# Mutating a nanobody against an mRNA interferase

A glutamate projects from a strand of this mRNA interferase from *Butyrivibrio*, placing a negative charge beside a patch of leucine, proline and isoleucine. Here a nanobody is modelled against that surface.

Target sequence: MVRRGEIYLADLGAGVGSEQKGERPVIIVQNNKGNKYSPTVSVVPITTKIHKSAGMPTHVLLGKIAGLDMESACMAEQVMTIDKKRLIARIGKLPENVMSRDIAKALNIQLDLKVGKKRNGKD

Starting nanobody: QVQLQESGGGLVQAGGSLRLSCAVSGISVGLLNLYWYRQAPGKQRELVAIILIDGMTAYADSAKGRFTISRDNTKNTVYLQMDNLKPEDTAVYYCNASRDGVRYWGQGTQVTVSS

This is the structural model for those sequences.
């Protein structure tokens, strides 16, 4: 069973236009109930082109952690759902603090999520 | 036609080192995602190490800190340096390459680590 926060090598296929494509590392961002019961998984791709991550609030610099051997970043704006059959091999796992703070923040920004937050006195 | 040929396997004592080579013909290694897999008797084939076209490397947990994948574009060869070998590393090691959805496999090289 795949777990939230794990990094897998995945085959993202041919893609269309600016979609992330080909074989690359991805982060499992799906909850573990979904990971257990669903044939699909929500993932965020990883890139080594970290110079393009400057000023991108949807990118998280990961460094060389969790089995990644080059300076890397994830691209939360490229979040996608793939079939689990596209997962080739487990590479490692991110620390929970990176998942719950950094990755979650980037996803909230990408998806404009406001659940569980109050706006300070503006509403 | 793309062909992969592994070499460098053999018998080694625990704690020892081996360097596996995978000679590639028919295409430049710089155009391929490259992998080392291994398969122990009675077990499923498992990923050991990856080097992608952009140079990113990654390792299975069992290999981290002990194994290093690299490539040499001049010799058109990918390597797996294996240090601090353990009996559980005993397996047939396979070189694998992919480009644009096509995969190529070598025939494998045996690594046996004695206790």
């Amino acid at each position: 069973m795949v777990r939230r926060g794990e990094i897998y090598l995945a085959d993202l296929g041919a893609g269309v236009g600016s979609e992330q494509k080909g074989e690359r590392p991805v982060i499992i961002v799906q909850n573990n109930k979904g990971n257990k019961y669903s044939p699909t998984v929500s993932v965020v791709p990883i890139t080594t082109k970290i110079h393009k991550s400057a000023g991108m609030p949807t990118h998280v610099l990961l460094g060389k952690i969790a089995g990644l051997d080059m300076e890397s970043a994830c691209m939360a704006e490229q979040v996608m759902t793939i079939d689990k059959k596209r997962l080739i091999a487990r590479i490692g796992k991110l620390p929970e603090n990176v998942m719950s703070r950094d990755i979650a923040k980037a996803l909230n920004i990408q998806l404009d999520l406001k659940v569980g937050k109050k706006r300070n006195g503006k509403d | 036609q793309v062909q992969l040929q592994e070499s460098g396997g053999g018998l080694v004592q625990a704690g020892g080192s081996l360097r596996l080579s995978c000679a590639v013909s028919g295409i430049s290694v710089g155009l391929l995602n490259l992998y080392w897999y291994r398969q122990a008797p009675g077990k499923q084939r498992e990923l050991v190490a990856i080097i992608l076209i952009d140079g990113m490397t990654a390792y299975a947990d069992s290999a981290k800190g002990r194994f290093t994948i690299s490539r040499d574009n001049t010799k058109n060869t990918v390597y797996l340096q294996m240090d601090n070998l353990k009996p559980e590393d005993t397996a047939v090691y396979y070189c694998n390459a992919s480009r644009d959805g096509v995969r190529y496999w070598g025939q494998g090289t045996q690594v046996t680590v004695s206790s």

All structures and binding outcomes here are computed predictions, with no measurements behind them. Residues are numbered sequentially along each chain, not by an antibody scheme. Each trial mutates the template, meaning the best design so far, and is judged against it. The mutated positions lie in the nanobody's binding loops: 30 to 35 in CDR1, 52 to 59 in CDR2, and 98 and 103 in CDR3.

## Trial 1: N33H + Y59M

The binder's Asn33 grazes the target's glutamate, Glu23, while its Tyr59 brushes target Gly67, Asp69 and Ile91. Claim: this variant is predicted to bind better than the template. Agree or disagree?

Result: Disagree; it is about equal, so the starting design stays. His33 rests against Glu23, while Met59 makes no lasting contact. The changes may be minor, or may cancel.

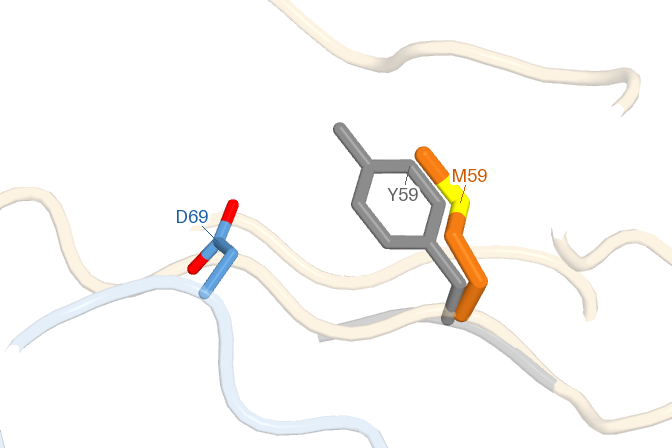
Y59M beside target Asp69, with the old side chain gray, the new one orange and the target blue. Throughout, dashed lines are the polar contacts of just the one model drawn; the discussion ignores those that don't recur across predictions.

## Trial 2: N33P + G55Y

The binder's Asn33 and Gly55 only skim target Glu23 and Met70, respectively. Do these mutations make a better predicted binder?

Result: No, a far worse one, with no reliable bound arrangement. Proline restricts the backbone, and glycine allows turns that other residues resist, so either mutation could distort its loop.

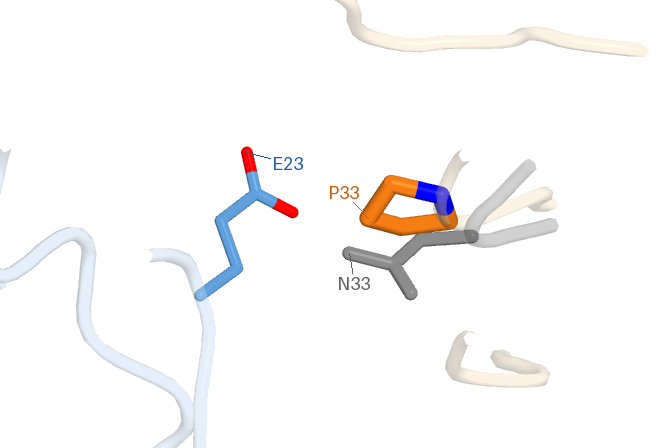
N33P with target Glu23.

## Trial 3: A58Y + S98D

Binder Ala58 lies against target Ile91, and binder Ser98 hydrogen-bonds to target Glu23. Does this variant represent an improvement in predicted binding?

Result: No, a large regression, and the complex cannot be modelled with confidence. Tyrosine may crowd the alanine's space, or aspartate may repel Glu23.

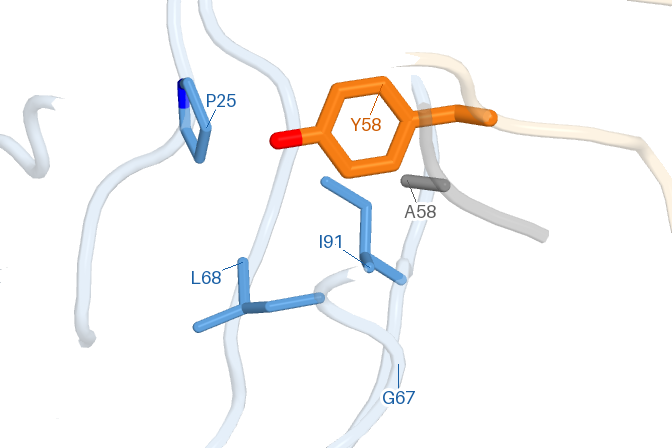
A58Y with target Pro25, Gly67, Leu68 and Ile91.

## Trial 4: T57N + S98Y

Binder Thr57 touches target Asp69 and hydrogen-bonds to it, including backbone to backbone. Binder Ser98 bonds to target Glu23. If we introduced these mutations, should we expect improvement?

Result: No, expect no meaningful change; the template stays. Asn57 still touches and hydrogen-bonds to Asp69, and Tyr98 leans on Glu23 instead of bonding to it. The serine's hydrogen bond therefore looks replaceable.

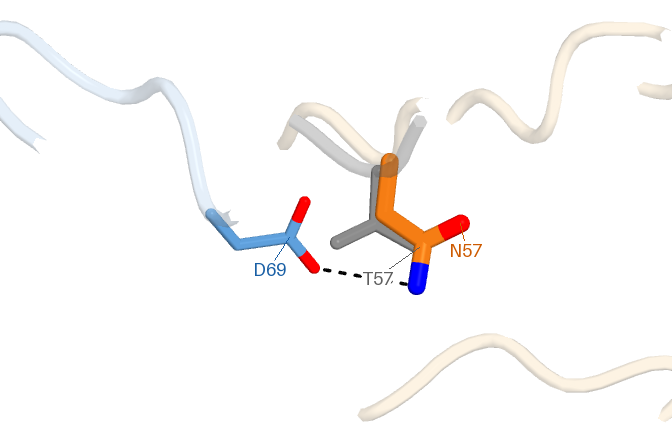
T57N with target Asp69.

## Trial 5: Y35H + S98V

The binder's Tyr35 and Ser98 both hydrogen-bond to target Glu23, and the tyrosine also meets target Leu9. Claim: this variant is predicted to bind better than the template. Agree or disagree?

Result: Agree, and both mutations enter the template. His35 keeps the Glu23 bond, while Val98 has no persistent contact. Binder Asn33 now bonds to Glu23 too. The smaller histidine may let polar groups fit better around the glutamate, although neither mutation is tested alone.

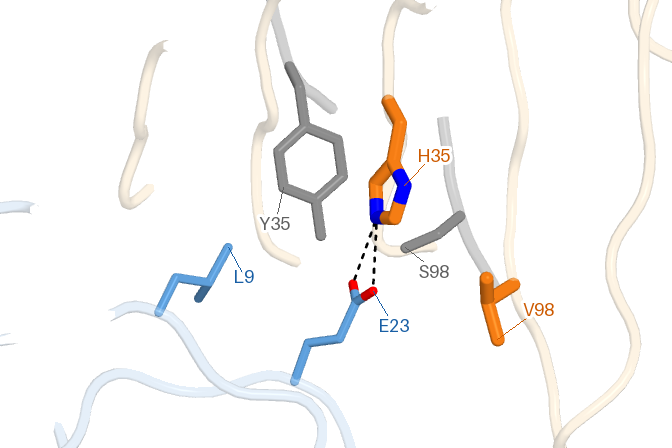
Y35H + S98V with target Leu9 and Glu23.

## Trial 6: N33I + T57L

The binder's Asn33 and Thr57 hydrogen-bond to target Glu23 and Asp69, respectively. Do these hydrophobic replacements make a better predicted binder?

Result: No, a far worse one. Both press against the same partners, and Leu57 keeps a backbone hydrogen bond, but neither side chain can form one. Covering carboxylates with nonpolar groups may cost more than is gained from a new bond between binder Lys64 and the backbone of target Ile91.

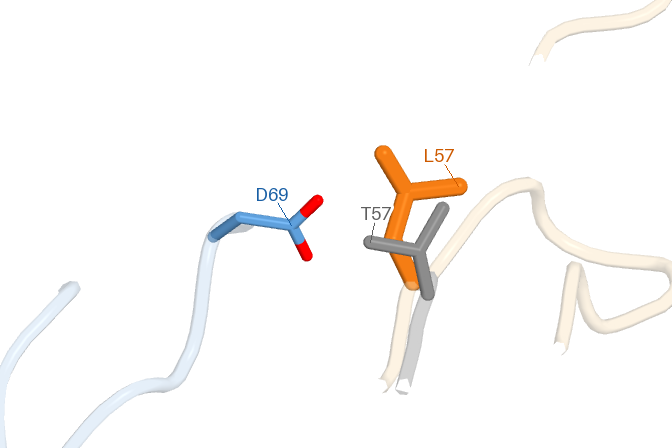
T57L with target Asp69.

## Trial 7: T57L + A58W

Binder Thr57 hydrogen-bonds to target Asp69, and its neighbor Ala58 touches target Ile91. Does this variant represent an improvement in predicted binding?

Result: No, a regression. Leu57 pairs backbones with Asp69. Trp58 bonds to the backbones of target Ala66 and Ile91 and lies against Gly67, Leu68 and Ile91. Elsewhere, target Pro25 exchanges binder Met56 for Leu52. The added contacts do not explain the decline, though the bulky ring may shift how the nanobody sits.

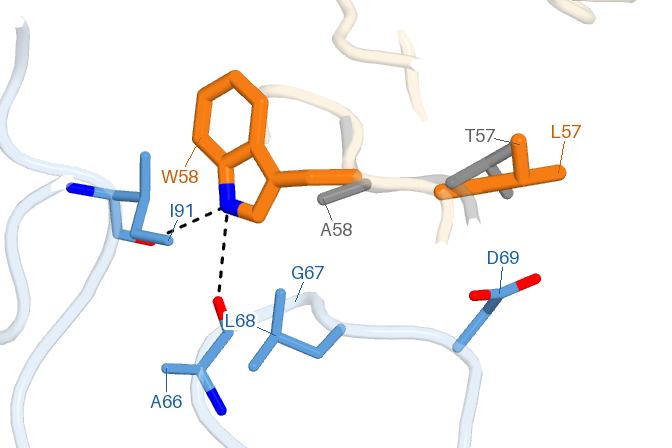
A58W + T57L with target Ala66, Gly67, Leu68, Asp69 and Ile91, the old binder laid onto the new pose.

## Trial 8: H35N + A58Y

Binder His35 hydrogen-bonds to target Glu23, and binder Ala58 rests on target Ile91. If we introduced these mutations, should we expect improvement?

Result: No, expect a steep decline, with no trustworthy model of the complex. Both variants containing A58Y end this way, which points to crowding at 58 without clearing H35N.

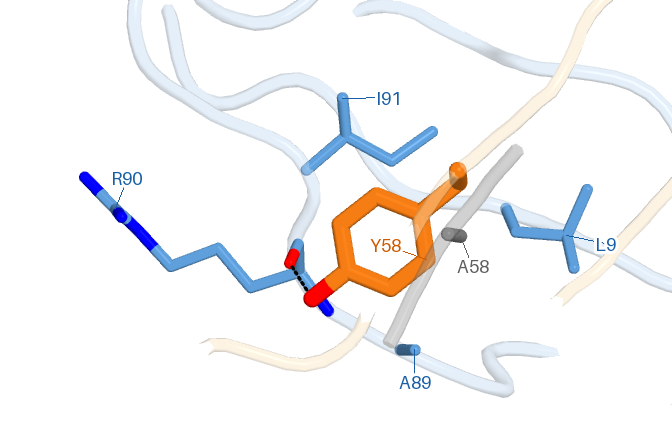
A58Y with target Leu9, Ala89, Arg90 and Ile91.

## Trial 9: G30T + T57I

Binder Gly30 has no regular target contact, while Thr57 hydrogen-bonds to target Asp69. Claim: this variant is predicted to bind better than the template. Agree or disagree?

Result: Agree, and both mutations are carried forward. Ile57 lies against Asp69 and pairs backbones with it; Thr30 makes no lasting contact. Binder Asp54 trades a hydrogen bond to target Thr48 for a salt bridge to Arg24, and binder Asn33 loses its bond to target Glu23. Isoleucine, beta-branched like threonine, may favor an extended backbone suited to pairing, but Thr30 could contribute indirectly.

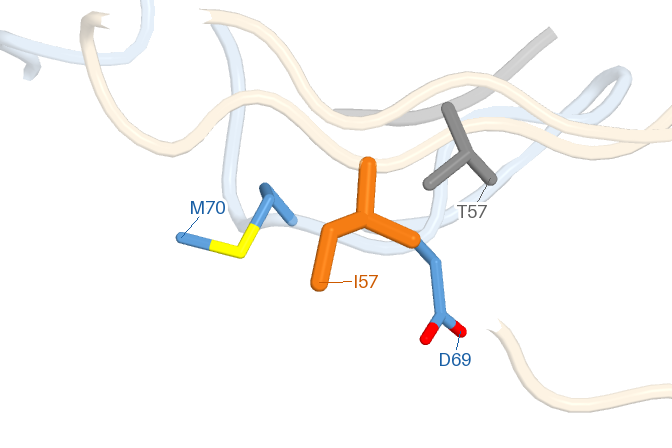
T57I with target Asp69 and Met70.

## Trial 10: L52G + Y59F

Binder Leu52 lightly brushes target Leu9, Glu23 and Pro25. Binder Tyr59 now pairs backbones with target Gly67 and touches Asp69. Do these mutations make a better predicted binder?

Result: No, a far worse one. Phe59 preserves the tyrosine's contacts, Gly52 has no stable ones, and target Met70 passes from binder Met56 to Ile57. Suspicion falls on glycine, which may leave a gap or loosen CDR2.

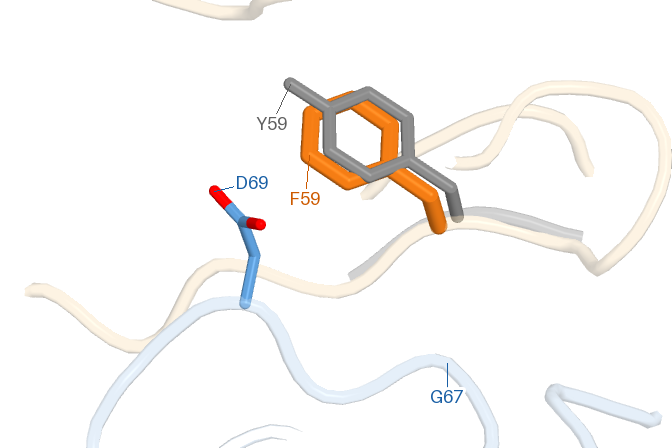
Y59F with target Gly67 and Asp69.

## Trial 11: M56S + V98K

Binder Met56 nestles among target Pro25, Thr48, Leu68 and Met70, and binder Val98 now touches target Glu23. Does this variant represent an improvement in predicted binding?

Result: No, a large regression. Ser56 scarcely reaches Thr48 and Met70. Lys98 gains a salt bridge to target Asp11, but binder Asp54 loses its own. Vacating the methionine's largely hydrophobic niche is a plausible cause.

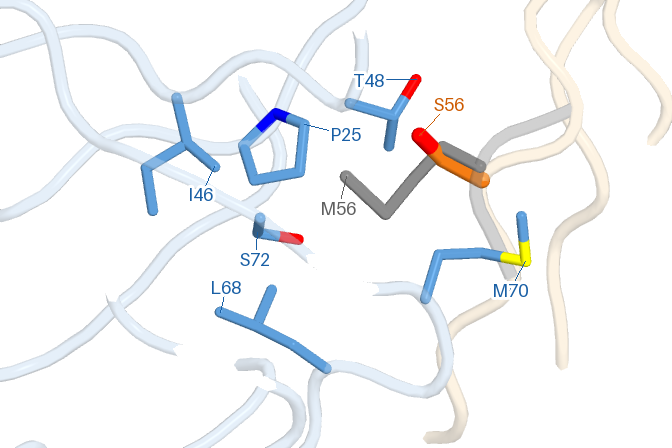
M56S with target Pro25, Ile46, Thr48, Leu68, Met70 and Ser72.

## Trial 12: I57R + R103Y

Binder Ile57 touches and pairs backbones with target Asp69, while binder Arg103 forms a salt bridge with target Glu23. If we introduced these mutations, should we expect improvement?

Result: No, expect a steep decline. Arg57 keeps the isoleucine's contacts and adds a salt bridge to Asp69, but Tyr103 only grazes target Asp11, Glu23 and Ile88. A bridge at Asp69 apparently cannot replace the one at Glu23.

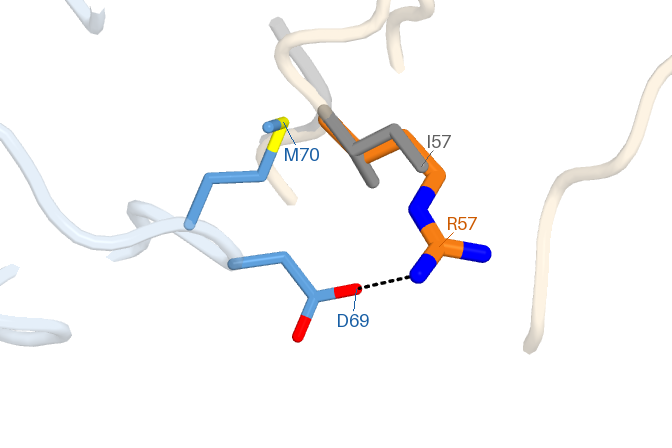
I57R with target Asp69 and Met70.

## Trial 13: L52E + Y59A

Binder Leu52 skims target Leu9, Glu23 and Pro25; binder Tyr59 bonds to target Gly67 and rests on Asp69. Claim: this variant is predicted to bind better than the template. Agree or disagree?

Result: Disagree; predicted binding is far worse. Glu52 puts a negative charge near Glu23, and Ala59 loses both the backbone bond and the packing. Repulsion and lost support may both contribute.

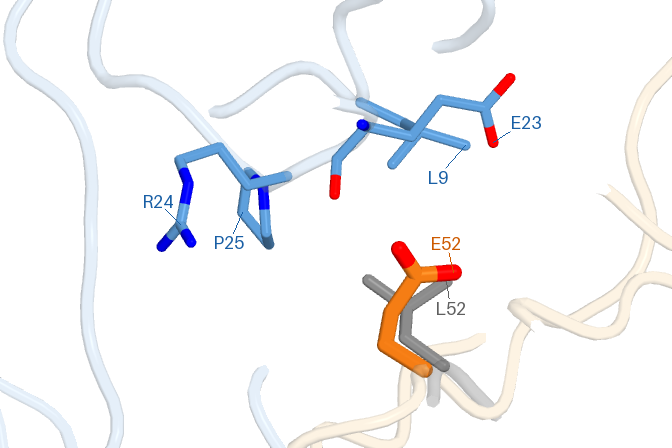
L52E with target Leu9, Glu23, Arg24 and Pro25.

## Trial 14: H35Y + M56L

Binder His35 touches target Leu9 and hydrogen-bonds to Glu23. Binder Met56 spans target Pro25, Thr48, Leu68 and Met70. Do these mutations make a better predicted binder?

Result: No, a worse one. Tyr35 keeps the histidine's contacts, but Leu56 retains only Pro25 and Thr48. Leucine probably lacks methionine's flexible reach, though reverting position 35 may also cost something.

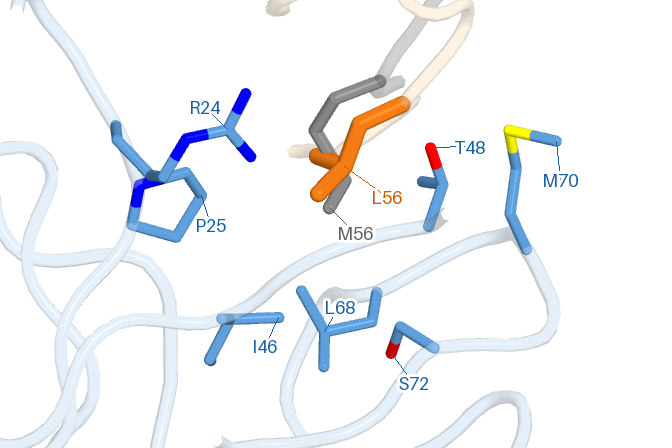
M56L with target residues including Pro25, Thr48, Leu68 and Met70.

## Trial 15: D54E + R103A

The binder's Asp54 and Arg103 form salt bridges with target Arg24 and Glu23, respectively. Does this variant represent an improvement in predicted binding?

Result: No, a large regression. Glu54 maintains the Arg24 bridge, while Ala103 falls out of contact and binder Val98 leaves Glu23. Losing the arginine is the likelier cause.

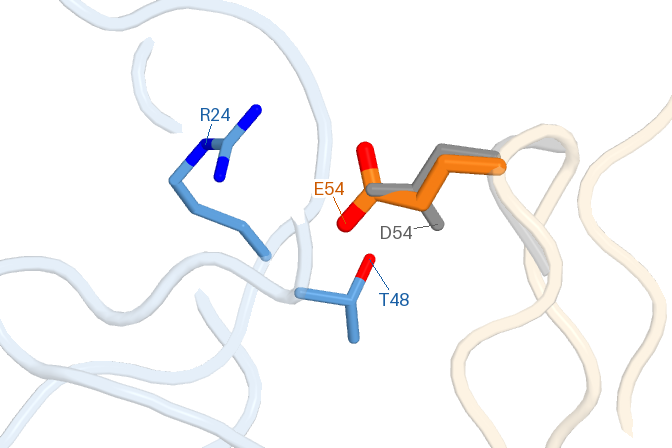
D54E with target Arg24 and Thr48.

## Trial 16: I57L + R103L

Binder Ile57 runs alongside target Asp69, and binder Arg103 balances the charge of target Glu23. If we introduced leucine at both positions, should we expect improvement?

Result: No, expect a steep decline. Leu57 preserves the backbone pairing and packing, but Leu103 finds no stable partner, and binder Asn33, Met56 and Ala58 shed contacts. The missing salt bridge again seems important, although leucine at 57 may share the blame.

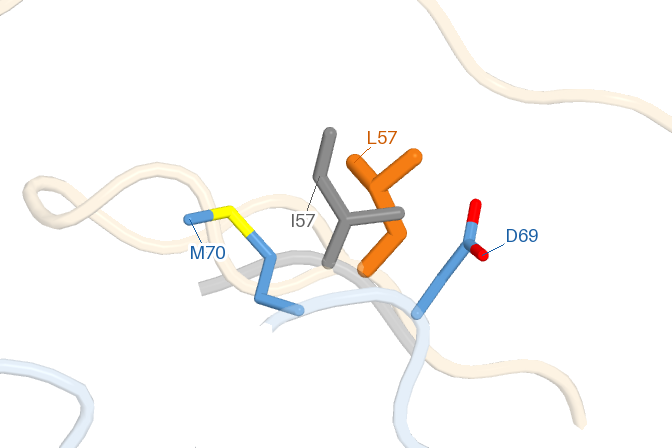
I57L with target Asp69 and Met70.

## Trial 17: L52P + D54W

Binder Leu52 sits at the fringe of target Leu9, Glu23 and Pro25, and binder Asp54 pairs with target Arg24. Claim: this variant is predicted to bind better than the template. Agree or disagree?

Result: Disagree; it is predicted to bind far worse, and no dependable placement emerges. Proline may deform CDR2, while tryptophan adds bulk and removes the charge that suited Arg24.

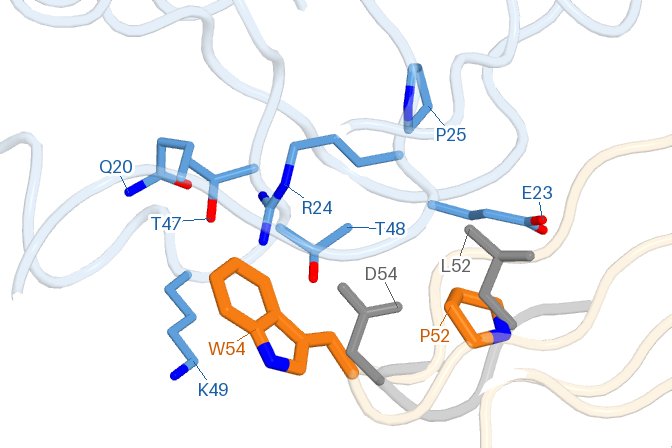
L52P + D54W with target residues including Glu23, Arg24, Pro25 and Thr48.

## Trial 18: H35Y + I57W

Binder His35 engages target Leu9 and Glu23, while binder Ile57 touches and pairs backbones with target Asp69. Do larger rings here make a better predicted binder?

Result: No, a far worse one. Both positions keep their contacts, and Trp57 also reaches target Met70. However, binder Met56 loses Met70, and binder Asn33 loses Glu23. Tryptophan may displace the neighboring methionine, but its effect cannot be separated from that of H35Y.

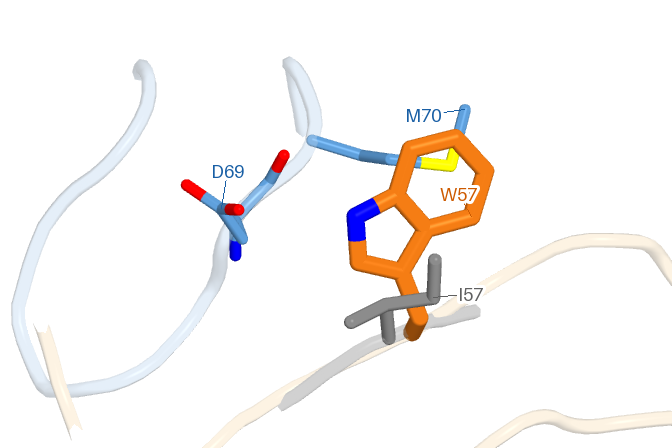
I57W with target Asp69 and Met70.

## What this target wants

The best design comes from trial 9 and carries G30T + Y35H + T57I + S98V. It is predicted to bind far better than the start, with moderate confidence in its modelled interface.

Final nanobody: QVQLQESGGGLVQAGGSLRLSCAVSGISVTLLNLHWYRQAPGKQRELVAIILIDGMIAYADSAKGRFTISRDNTKNTVYLQMDNLKPEDTAVYYCNAVRDGVRYWGQGTQVTVSS

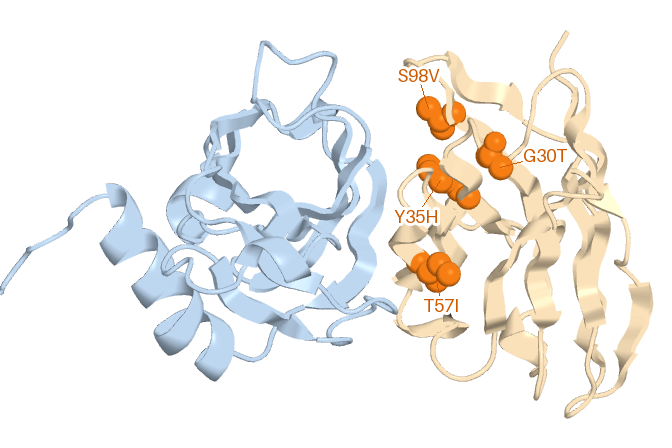
The final complex, with the target pale blue, the binder pale orange and the side chains that differ from the start as orange spheres.

Because mutations come in pairs, preferences at single positions are inferences. Around target Glu23, the predictions favor a positive charge and a hydrogen-bond donor, supplied by binder Arg103 and His35, with Asn33 and Val98 packed alongside. Every variant lacking Arg103 fares far worse.

In CDR2, they favor a long, flexible hydrophobic side chain at 56, where methionine reaches from target Pro25 to Met70. Beside it they favor isoleucine at 57 and a small residue at 58, with the backbones of 57 and 59 bonded to target Asp69 and Gly67. Binder Leu52 seems worth keeping despite its light contact, as does an acid at 54 facing target Arg24. The binder's Leu47, Ile50 and Asp61 meet target Ala89, Leu9 and Arg90, respectively, but remain untested.

The predictions disfavor acids near Glu23, proline at binder positions 33 or 52, large rings at 57 or 58, and shorter side chains at 56. Extra contacts alone are a poor guide, since several variants gain them while disturbing existing ones and are predicted to bind worse.